The surface this nanobody covered combined a helix, neighbouring strands and a few loops, with hydrophobic patches lying among charged side chains. It belonged to NADH dehydrogenase [ubiquinone] 1 alpha subcomplex assembly factor 3 from Tistrella. All structures and binding effects described here were computed, and none was measured in a laboratory.

Target sequence: MDLTPKLADGAKVVQGYAEGRFRIGGEIFPHSVLVMPGVVEAWQVADLATASVDSLEPVLAAGRAGTVEVLIIGCGPRTQLVPRPLREALKAAGIGVEGMDTGAAARTYNVMTMEDRKAAAALIVL

Starting nanobody: EVQLLESGGGEVQPGGSLRLSCAASGFTFSDNIMSWYRQAPGKQREWVSVIFPSGFTLYAESVKGRFTISRDNAKNTLYLQMSSLRAEDTAVYYCAKLDLSESLFGSRYWGQGTLVTVKP

The two are predicted to dock like this:
């Protein structure tokens, strides 16, 4: 029985985010992730303050292609400021950015994905 | 208790404008993601626009360039300025607060809705 809302084909939703790992689309990721329509990749980041612009290139490319309009950043256990270099690179690619704790980010991303909105998530693992 | 009270709906001619308001109470308005949805007769409720605490906004493609979402945190009020209205914009419009506390897929607190009718 399907106890979750119906999803677009290939959509990836976050099903769990605890104990150093994510469950996304039925798979386990024991690290930080980038989540985009149909794709989950490792995000090379230890903490948000030192995240490089290059680490977000898959998201930036999607923004330039018009397939992502907002990036939801899960900052870990608490909200942090999104560093200016990241905000500026995302803006240049046509992407709005919102930072929040990782749990809130995962849930916000899921809402947007279920409504077929052009969203990506960059989630620091808890 | 979360309360959302929409107002400003009514009848308007094609090409006309309306401004919807949503008075909010029972939560810290400025910290919350707020949205407008609409439901035309016989159709599923659809997302129209969202505003984030940062002020960033997104719009459904069908309303981009015609609708503007905004918020006044001092008055705990969400707005939707609608212009260049078309017959297909006829719907009940709902204010929504995203609730991230109890579901991986989110839930929403809804207002009662306000009817917008675009007449020939």
């Amino acid at each position: 029985m399907d106890l979750t809302p119906k999803l677009a084909d290939g959509a990836k939703v976050v099903q769990g985010y605890a104990e150093g790992r994510f469950r996304i689309g039925g798979e386990i990721f024991p690290h930080s992730v980038l989540v985009m329509p149909g794709v989950v990749e490792a995000w090379q980041v230890a903490d948000l303050a030192t995240a490089s612009v290059d680490s977000l290139e898959p998201v930036l490319a999607a923004g330039r292609a018009g397939t992502v309009e907002v990036l939801i950043i899960g900052c870990g256990p608490r909200t942090q400021l999104v560093p200016r270099p990241l905000r500026e690179a995302l803006k240049a690619a046509g992407i709005g950015v919102e930072g929040m704790d990782t749990g809130a980010a995962a849930r916000t991303y899921n809402v947007m994905t279920m409504e077929d909105r052009k969203a990506a998530a960059a989630l620091i693992v808890l | 208790e979360v309360q959302l009270l929409e107002s400003g709906g009514g009848e308007v001619q094609p090409g006309g404008s309306l401004r919807l308001s949503c008075a909010a109470s029972g939560f810290t308005f400025s910290d919350n993601i707020m949205s407008w949805y609409r439901q035309a007769p016989g159709k599923q409720r659809e997302w129209v626009s969202v505003i984030f605490p940062s002020g960033f906004t997104l719009y459904a493609e069908s309303v981009k360039g015609r609708f503007t979402i905004s918020r006044d945190n001092a008055k705990n009020t969400l707005y939707l300025q609608m212009s260049s209205l078309r017959a297909e914009d006829t719907a009940v419009y709902y204010c929504a607060k995203l609730d991230l506390s109890e579901s991986l897929f989110g839930s929403r607190y809804w207002g009662q809705g306000t009817l917008v009718t675009v007449k020939p």

Residues are numbered sequentially along each chain, not by an antibody scheme. The binder's CDR2 lay against the target's strands around V70 and E98, while CDR3 followed the helix from A104 to E115. Each variant was built on the best design so far, the incumbent, and compared with it.

## Variant 1: F56L

In CDR2, F56 rested against the target's V70 and G96. Under F56L, predicted affinity went up, and the variant became the incumbent. Leucine kept G96 and traded V70 for V97, suggesting that its shape suited this stretch of strand better than a flat ring did.

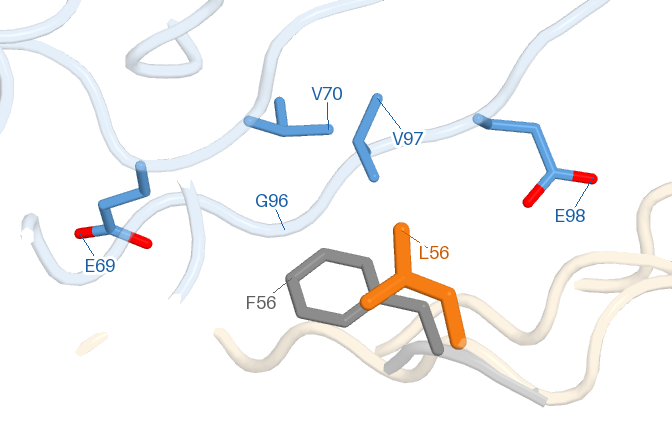
F56L, with the old side chain gray, the new one orange, and target residues including V70, G96 and V97 blue. Here and below, any dashes link polar atoms that lie close in one sampled model; some don't hold up in repeat predictions, and the text doesn't count them.

## Variant 2: L98D

The binder's L98, in CDR3, touched V111 on the target helix. The thing to know about L98D is that it greatly weakened the modelled interaction, so leucine stayed. Aspartate only grazed V111, and the binder's F105 lost target P5. Putting a charge against a hydrophobic patch probably cost both packing and hydration.

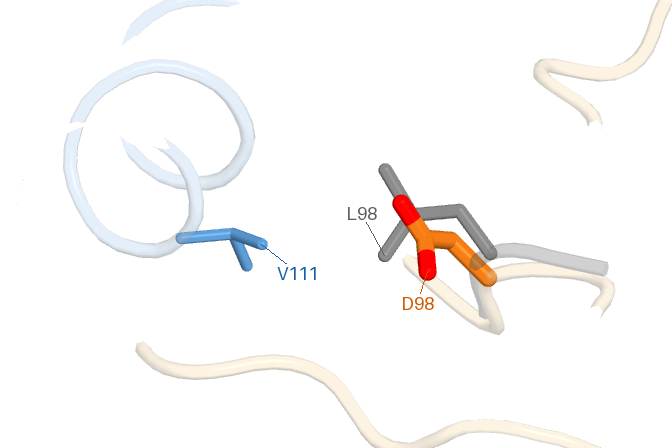
L98D beside target V111.

## Variant 3: R108F

R108 in CDR3 formed a salt bridge with target E115. With R108F installed, the binder was predicted to be about equivalent, and the incumbent stood. Phenylalanine gave up the salt bridge and settled against target V111, so new packing may have offset the lost charge pairing.

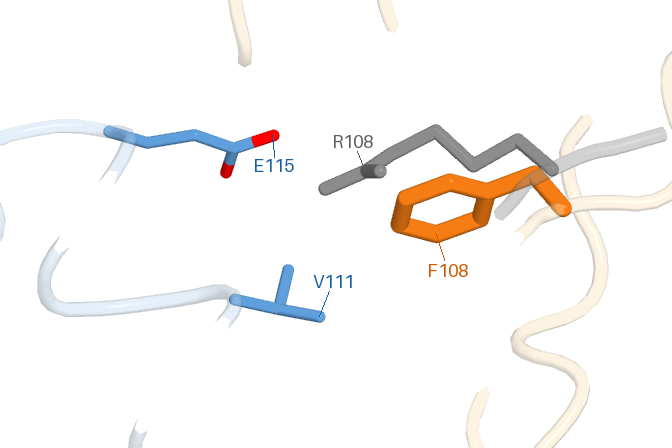
R108F with target V111 and E115.

## Variant 4: L104G

CDR3's L104 lay against target Q15 and Y17 and made a backbone hydrogen bond to N110. Predicted affinity for the L104G variant stayed about the same, and it was not kept. Glycine held no lasting target contact, while the binder's L100 gained target T108 and F105 lost target V13. Leucine's contacts were apparently dispensable.

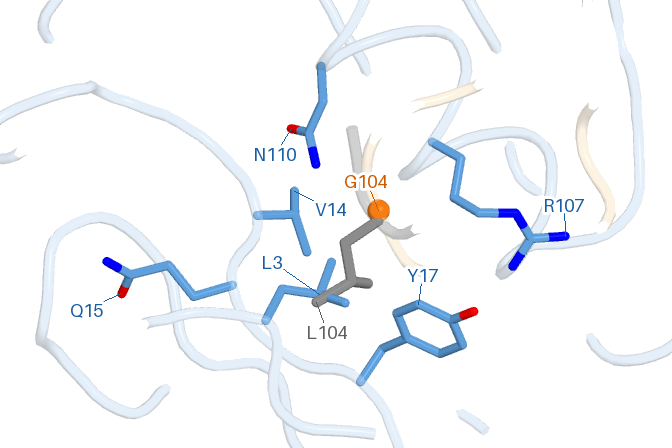
L104G with target residues including Q15, Y17 and N110.

## Variant 5: F29V

F29, in CDR1, had no persistent contact with the target. Against the incumbent, F29V came out stronger in the prediction and was carried forward with F56L. Valine also stayed clear of the target, so the contacts did not explain the gain. An indirect effect on loop shape was one possibility.

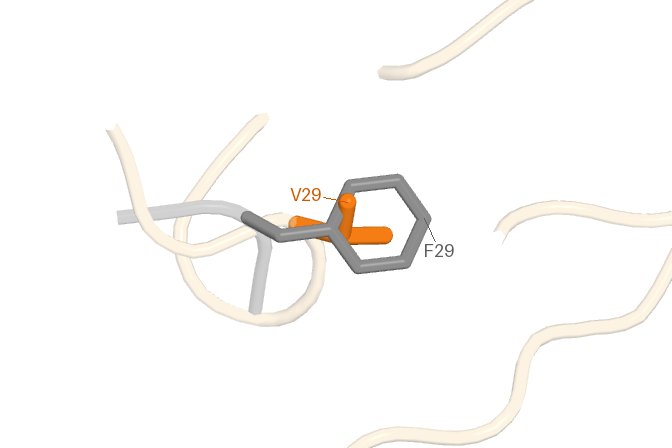
F29V, with no target residue close enough to draw.

## Variant 6: L104T

This substitution replaced the CDR3 leucine that touched target Q15, Y17 and N110. Under L104T, computed affinity held roughly steady, and leucine remained. Threonine merely brushed target L3 and R107, while the binder's I33 and L98 gained target T108 and F105 lost target V13. Packing elsewhere may again have compensated.

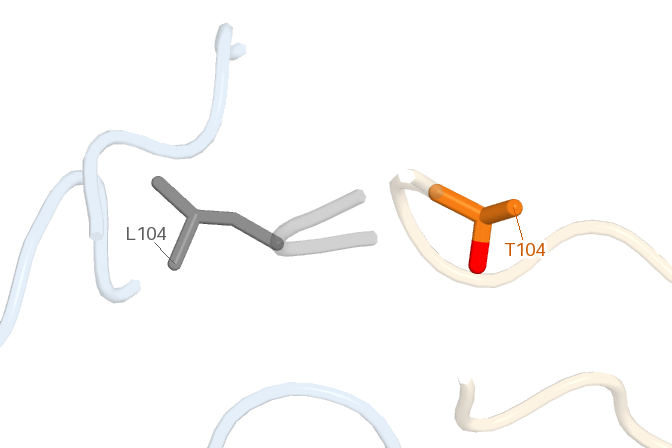
L104T, with the old binder laid onto the new pose and no target residue close enough to draw.

## Variant 7: S54Y

S54 in CDR2 hydrogen-bonded to target E98 through both backbone and side chain. S54Y weakened the predicted interaction and was set aside. Tyrosine kept the backbone bond and leaned on target T79 and E98, but the side-chain bond disappeared. The added packing apparently could not replace a well-placed hydroxyl.

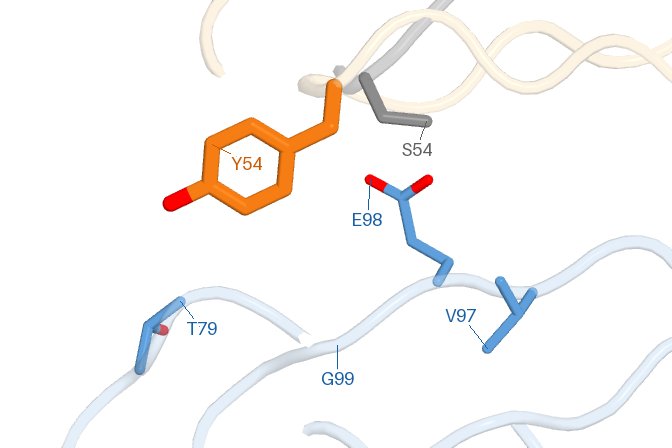
S54Y with target T79, V97, E98 and G99.

## Variant 8: G106I

G106 in CDR3 made only glancing contact with target V111. With G106I installed, the nanobody was predicted to be an inferior binder, so glycine stayed. Isoleucine packed against V111, but the binder's L104 came away from target Q15 and Y17, and F52 from target M112. Since L104's contacts had seemed dispensable, the cost may have come from forcing a branched residue into the loop.

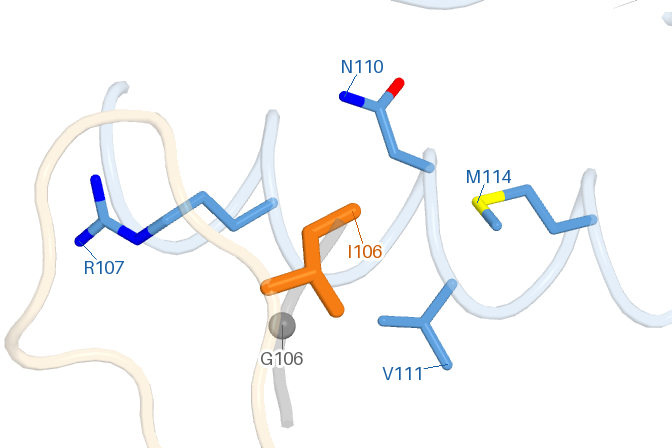
G106I with target R107, N110, V111 and M114.

## Variant 9: E102G

E102, also in CDR3, had no stable partner on the target. Predicted affinity for the E102G variant went up, and the substitution joined F56L and F29V in the incumbent.

Glycine formed a backbone hydrogen bond to target R107. The binder's I33 gained target M100 and T108, and L98 also reached T108, although F52 lost target M112 and L100 stopped packing against R107. Glycine's backbone freedom probably let the loop sit more comfortably along the helix.

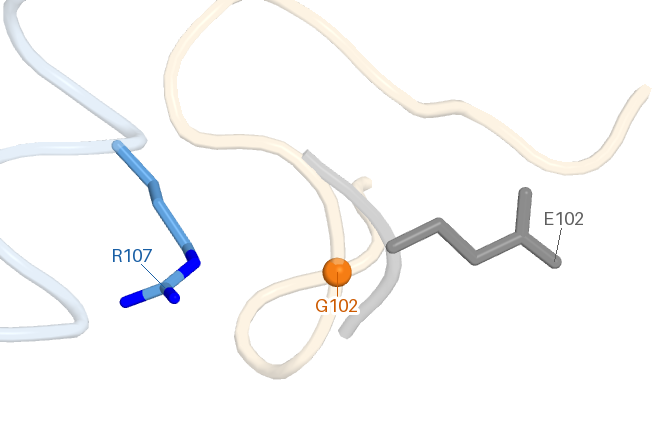
E102G beside target R107.

## Variant 10: L98V

The binder's L98 now touched both T108 and V111 on the target helix. L98V versus the incumbent: weaker predicted binding, so leucine was retained. Valine scarcely reached V111, and the bond from binder G102 to target R107 vanished, despite some packing gains elsewhere. Together with L98D, this suggested that the position needed reach as well as hydrophobicity.

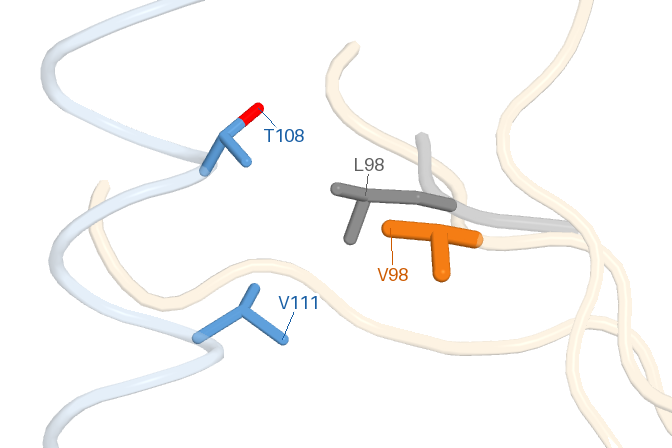
L98V with target T108 and V111.

## Variant 11: L58V

L58 in CDR2 sat against target V70. Under L58V, modelled affinity was about level, leaving the incumbent in place. Valine lost V70 and only skimmed target E69, while the binder's F52 regained target M112. Either the V70 contact mattered little or the neighbouring ring made up for it.

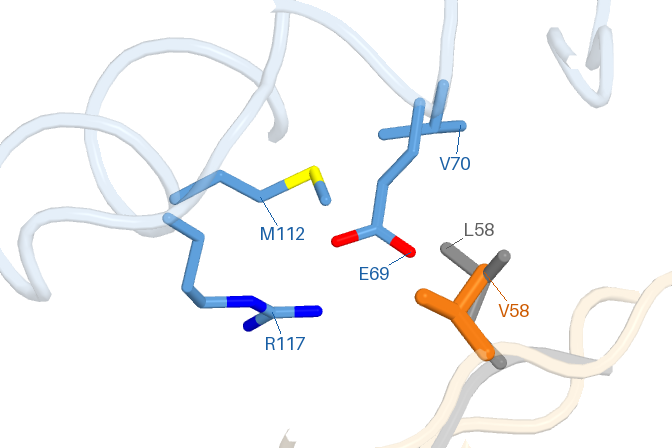
L58V with target E69, V70, M112 and R117.

## Variant 12: L58M

Here methionine replaced the same leucine beside target V70. L58M left the predicted interaction essentially alone and was not adopted. Methionine kept V70 and extended to target M112, which the binder's F52 also regained. The position seemed to accept hydrophobic side chains of several lengths without rewarding extra contact.

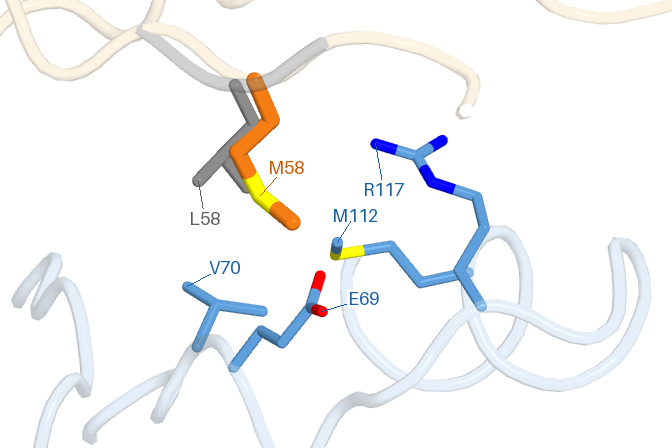
L58M with target E69, V70, M112 and R117.

## Variant 13: L56I

The incumbent's L56 lay on target G96 and V97. With L56I installed, the design was expected to be a poorer binder, and leucine stayed. Isoleucine touched the same residues, but contacts shifted elsewhere. The binder's Y37 and F52 gained partners, while I33 lost target M100, L98 lost T108 and G102 lost its bond to R107. Branching next to the backbone may have nudged the binder into a less favorable seat.

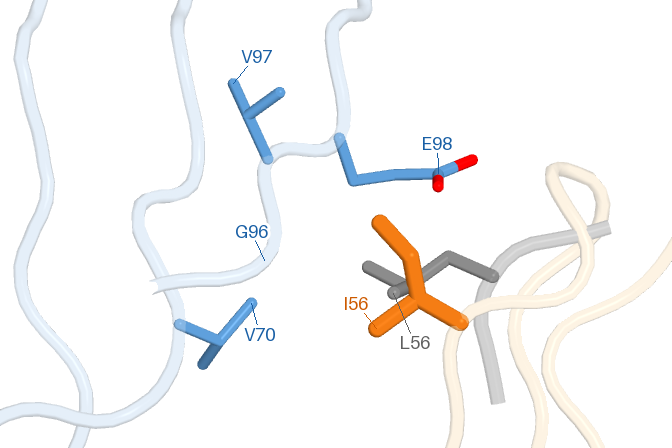
L56I with target V70, G96, V97 and E98.

## Variant 14: S54Q

The binder's S54 still held target E98 through backbone and side chain. Predicted affinity for the S54Q variant went down, so serine remained. Glutamine kept the backbone bond, packed against target E98 and G99, and hydrogen-bonded to the target backbone at Q80 and G99. Like tyrosine, however, it lost the side-chain bond to E98, the likeliest shared cause.

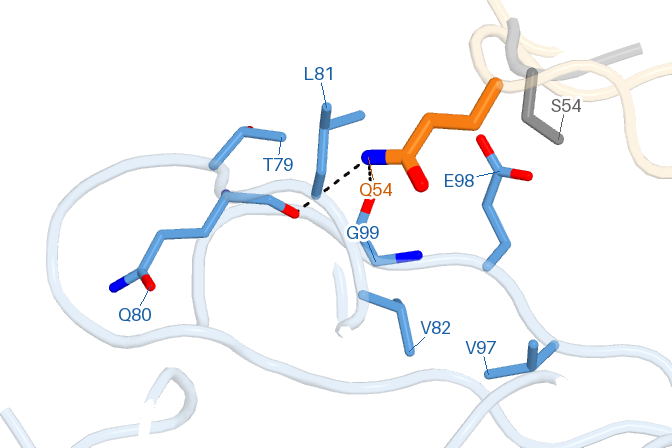
S54Q with target residues including Q80, E98 and G99.

## Variant 15: D99A

D99 in CDR3 lightly brushed target R107. Compared with the incumbent, D99A was about equivalent in predicted binding and was not kept. Alanine made similarly faint contact, suggesting that aspartate's charge had contributed little despite the nearby arginine.

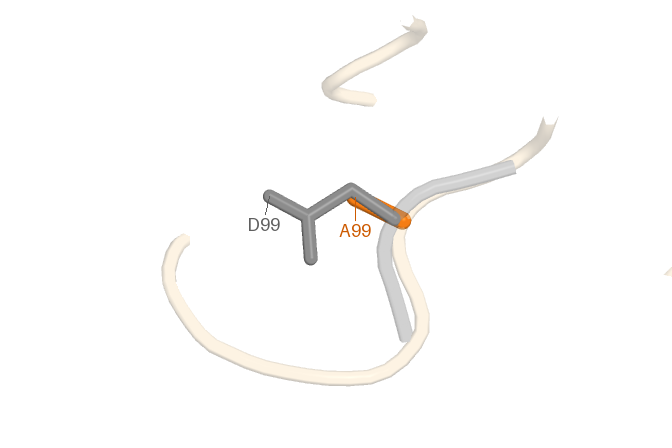
D99A, with no target residue close enough to draw.

## Variant 16: L104M

The binder's L104 now rested on target Q15, Y17 and R107, with its backbone bonded to N110. Under L104M, predicted affinity held about steady, and the incumbent stood. Methionine exchanged Q15 for target V14 and preserved the rest. As with glycine and threonine, side-chain identity seemed to matter little here.

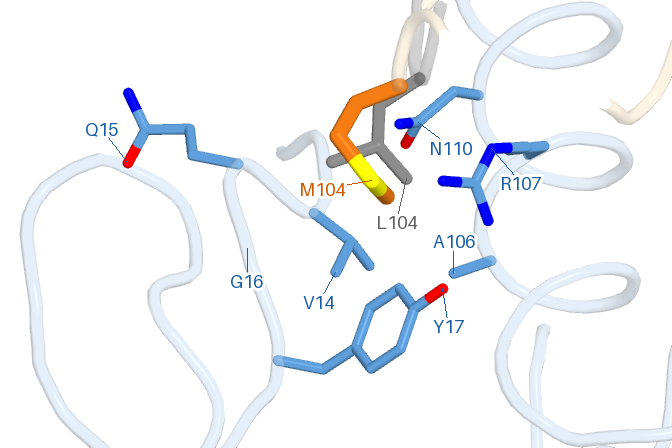
L104M with target residues including V14, Q15, Y17, R107 and N110.

## The resulting design

The best design carried F29V, F56L and E102G. It was predicted to bind far better than the start, and its interface was modelled with confidence.

Final sequence: EVQLLESGGGEVQPGGSLRLSCAASGFTVSDNIMSWYRQAPGKQREWVSVIFPSGLTLYAESVKGRFTISRDNAKNTLYLQMSSLRAEDTAVYYCAKLDLSGSLFGSRYWGQGTLVTVKP

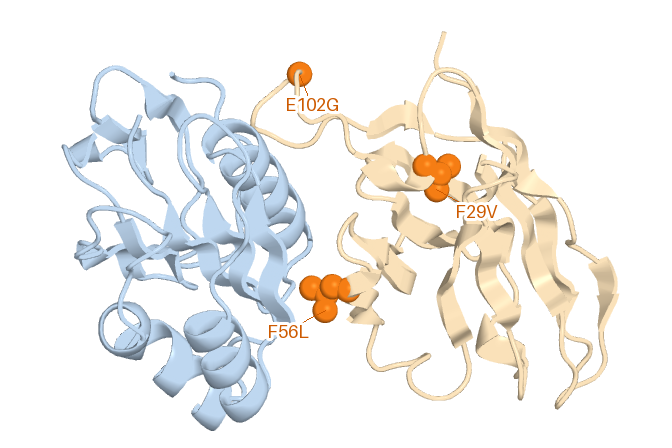
The final complex, with the target pale blue, the binder pale orange and the side chains that differ from the start as orange spheres.

## What this target wanted

Along the target's strands, the predictions favored a small hydrogen-bonding serine at binder position 54, facing E98, and leucine at 56, over G96 and V97. Along the helix, they favored leucine at binder position 98, against T108 and V111, and glycines at 102 and 106. Valine was preferred to phenylalanine at 29, away from the interface. Binder positions 58, 99, 104 and 108 tolerated the substitutions tried.

Other modelled contacts were never tested by substitution. These included packing by the binder's I33, W47, F52, L100 and F105, the hydrogen bond from Y37 to target E115, and the salt bridge from K64 to target E69.

The predictions disfavored a negative charge or shorter side chain at binder position 98, larger residues at 54, phenylalanine or isoleucine at 56, and branched bulk at 106. New contacts alone were a poor guide, since several variants made them and still had weaker predicted binding.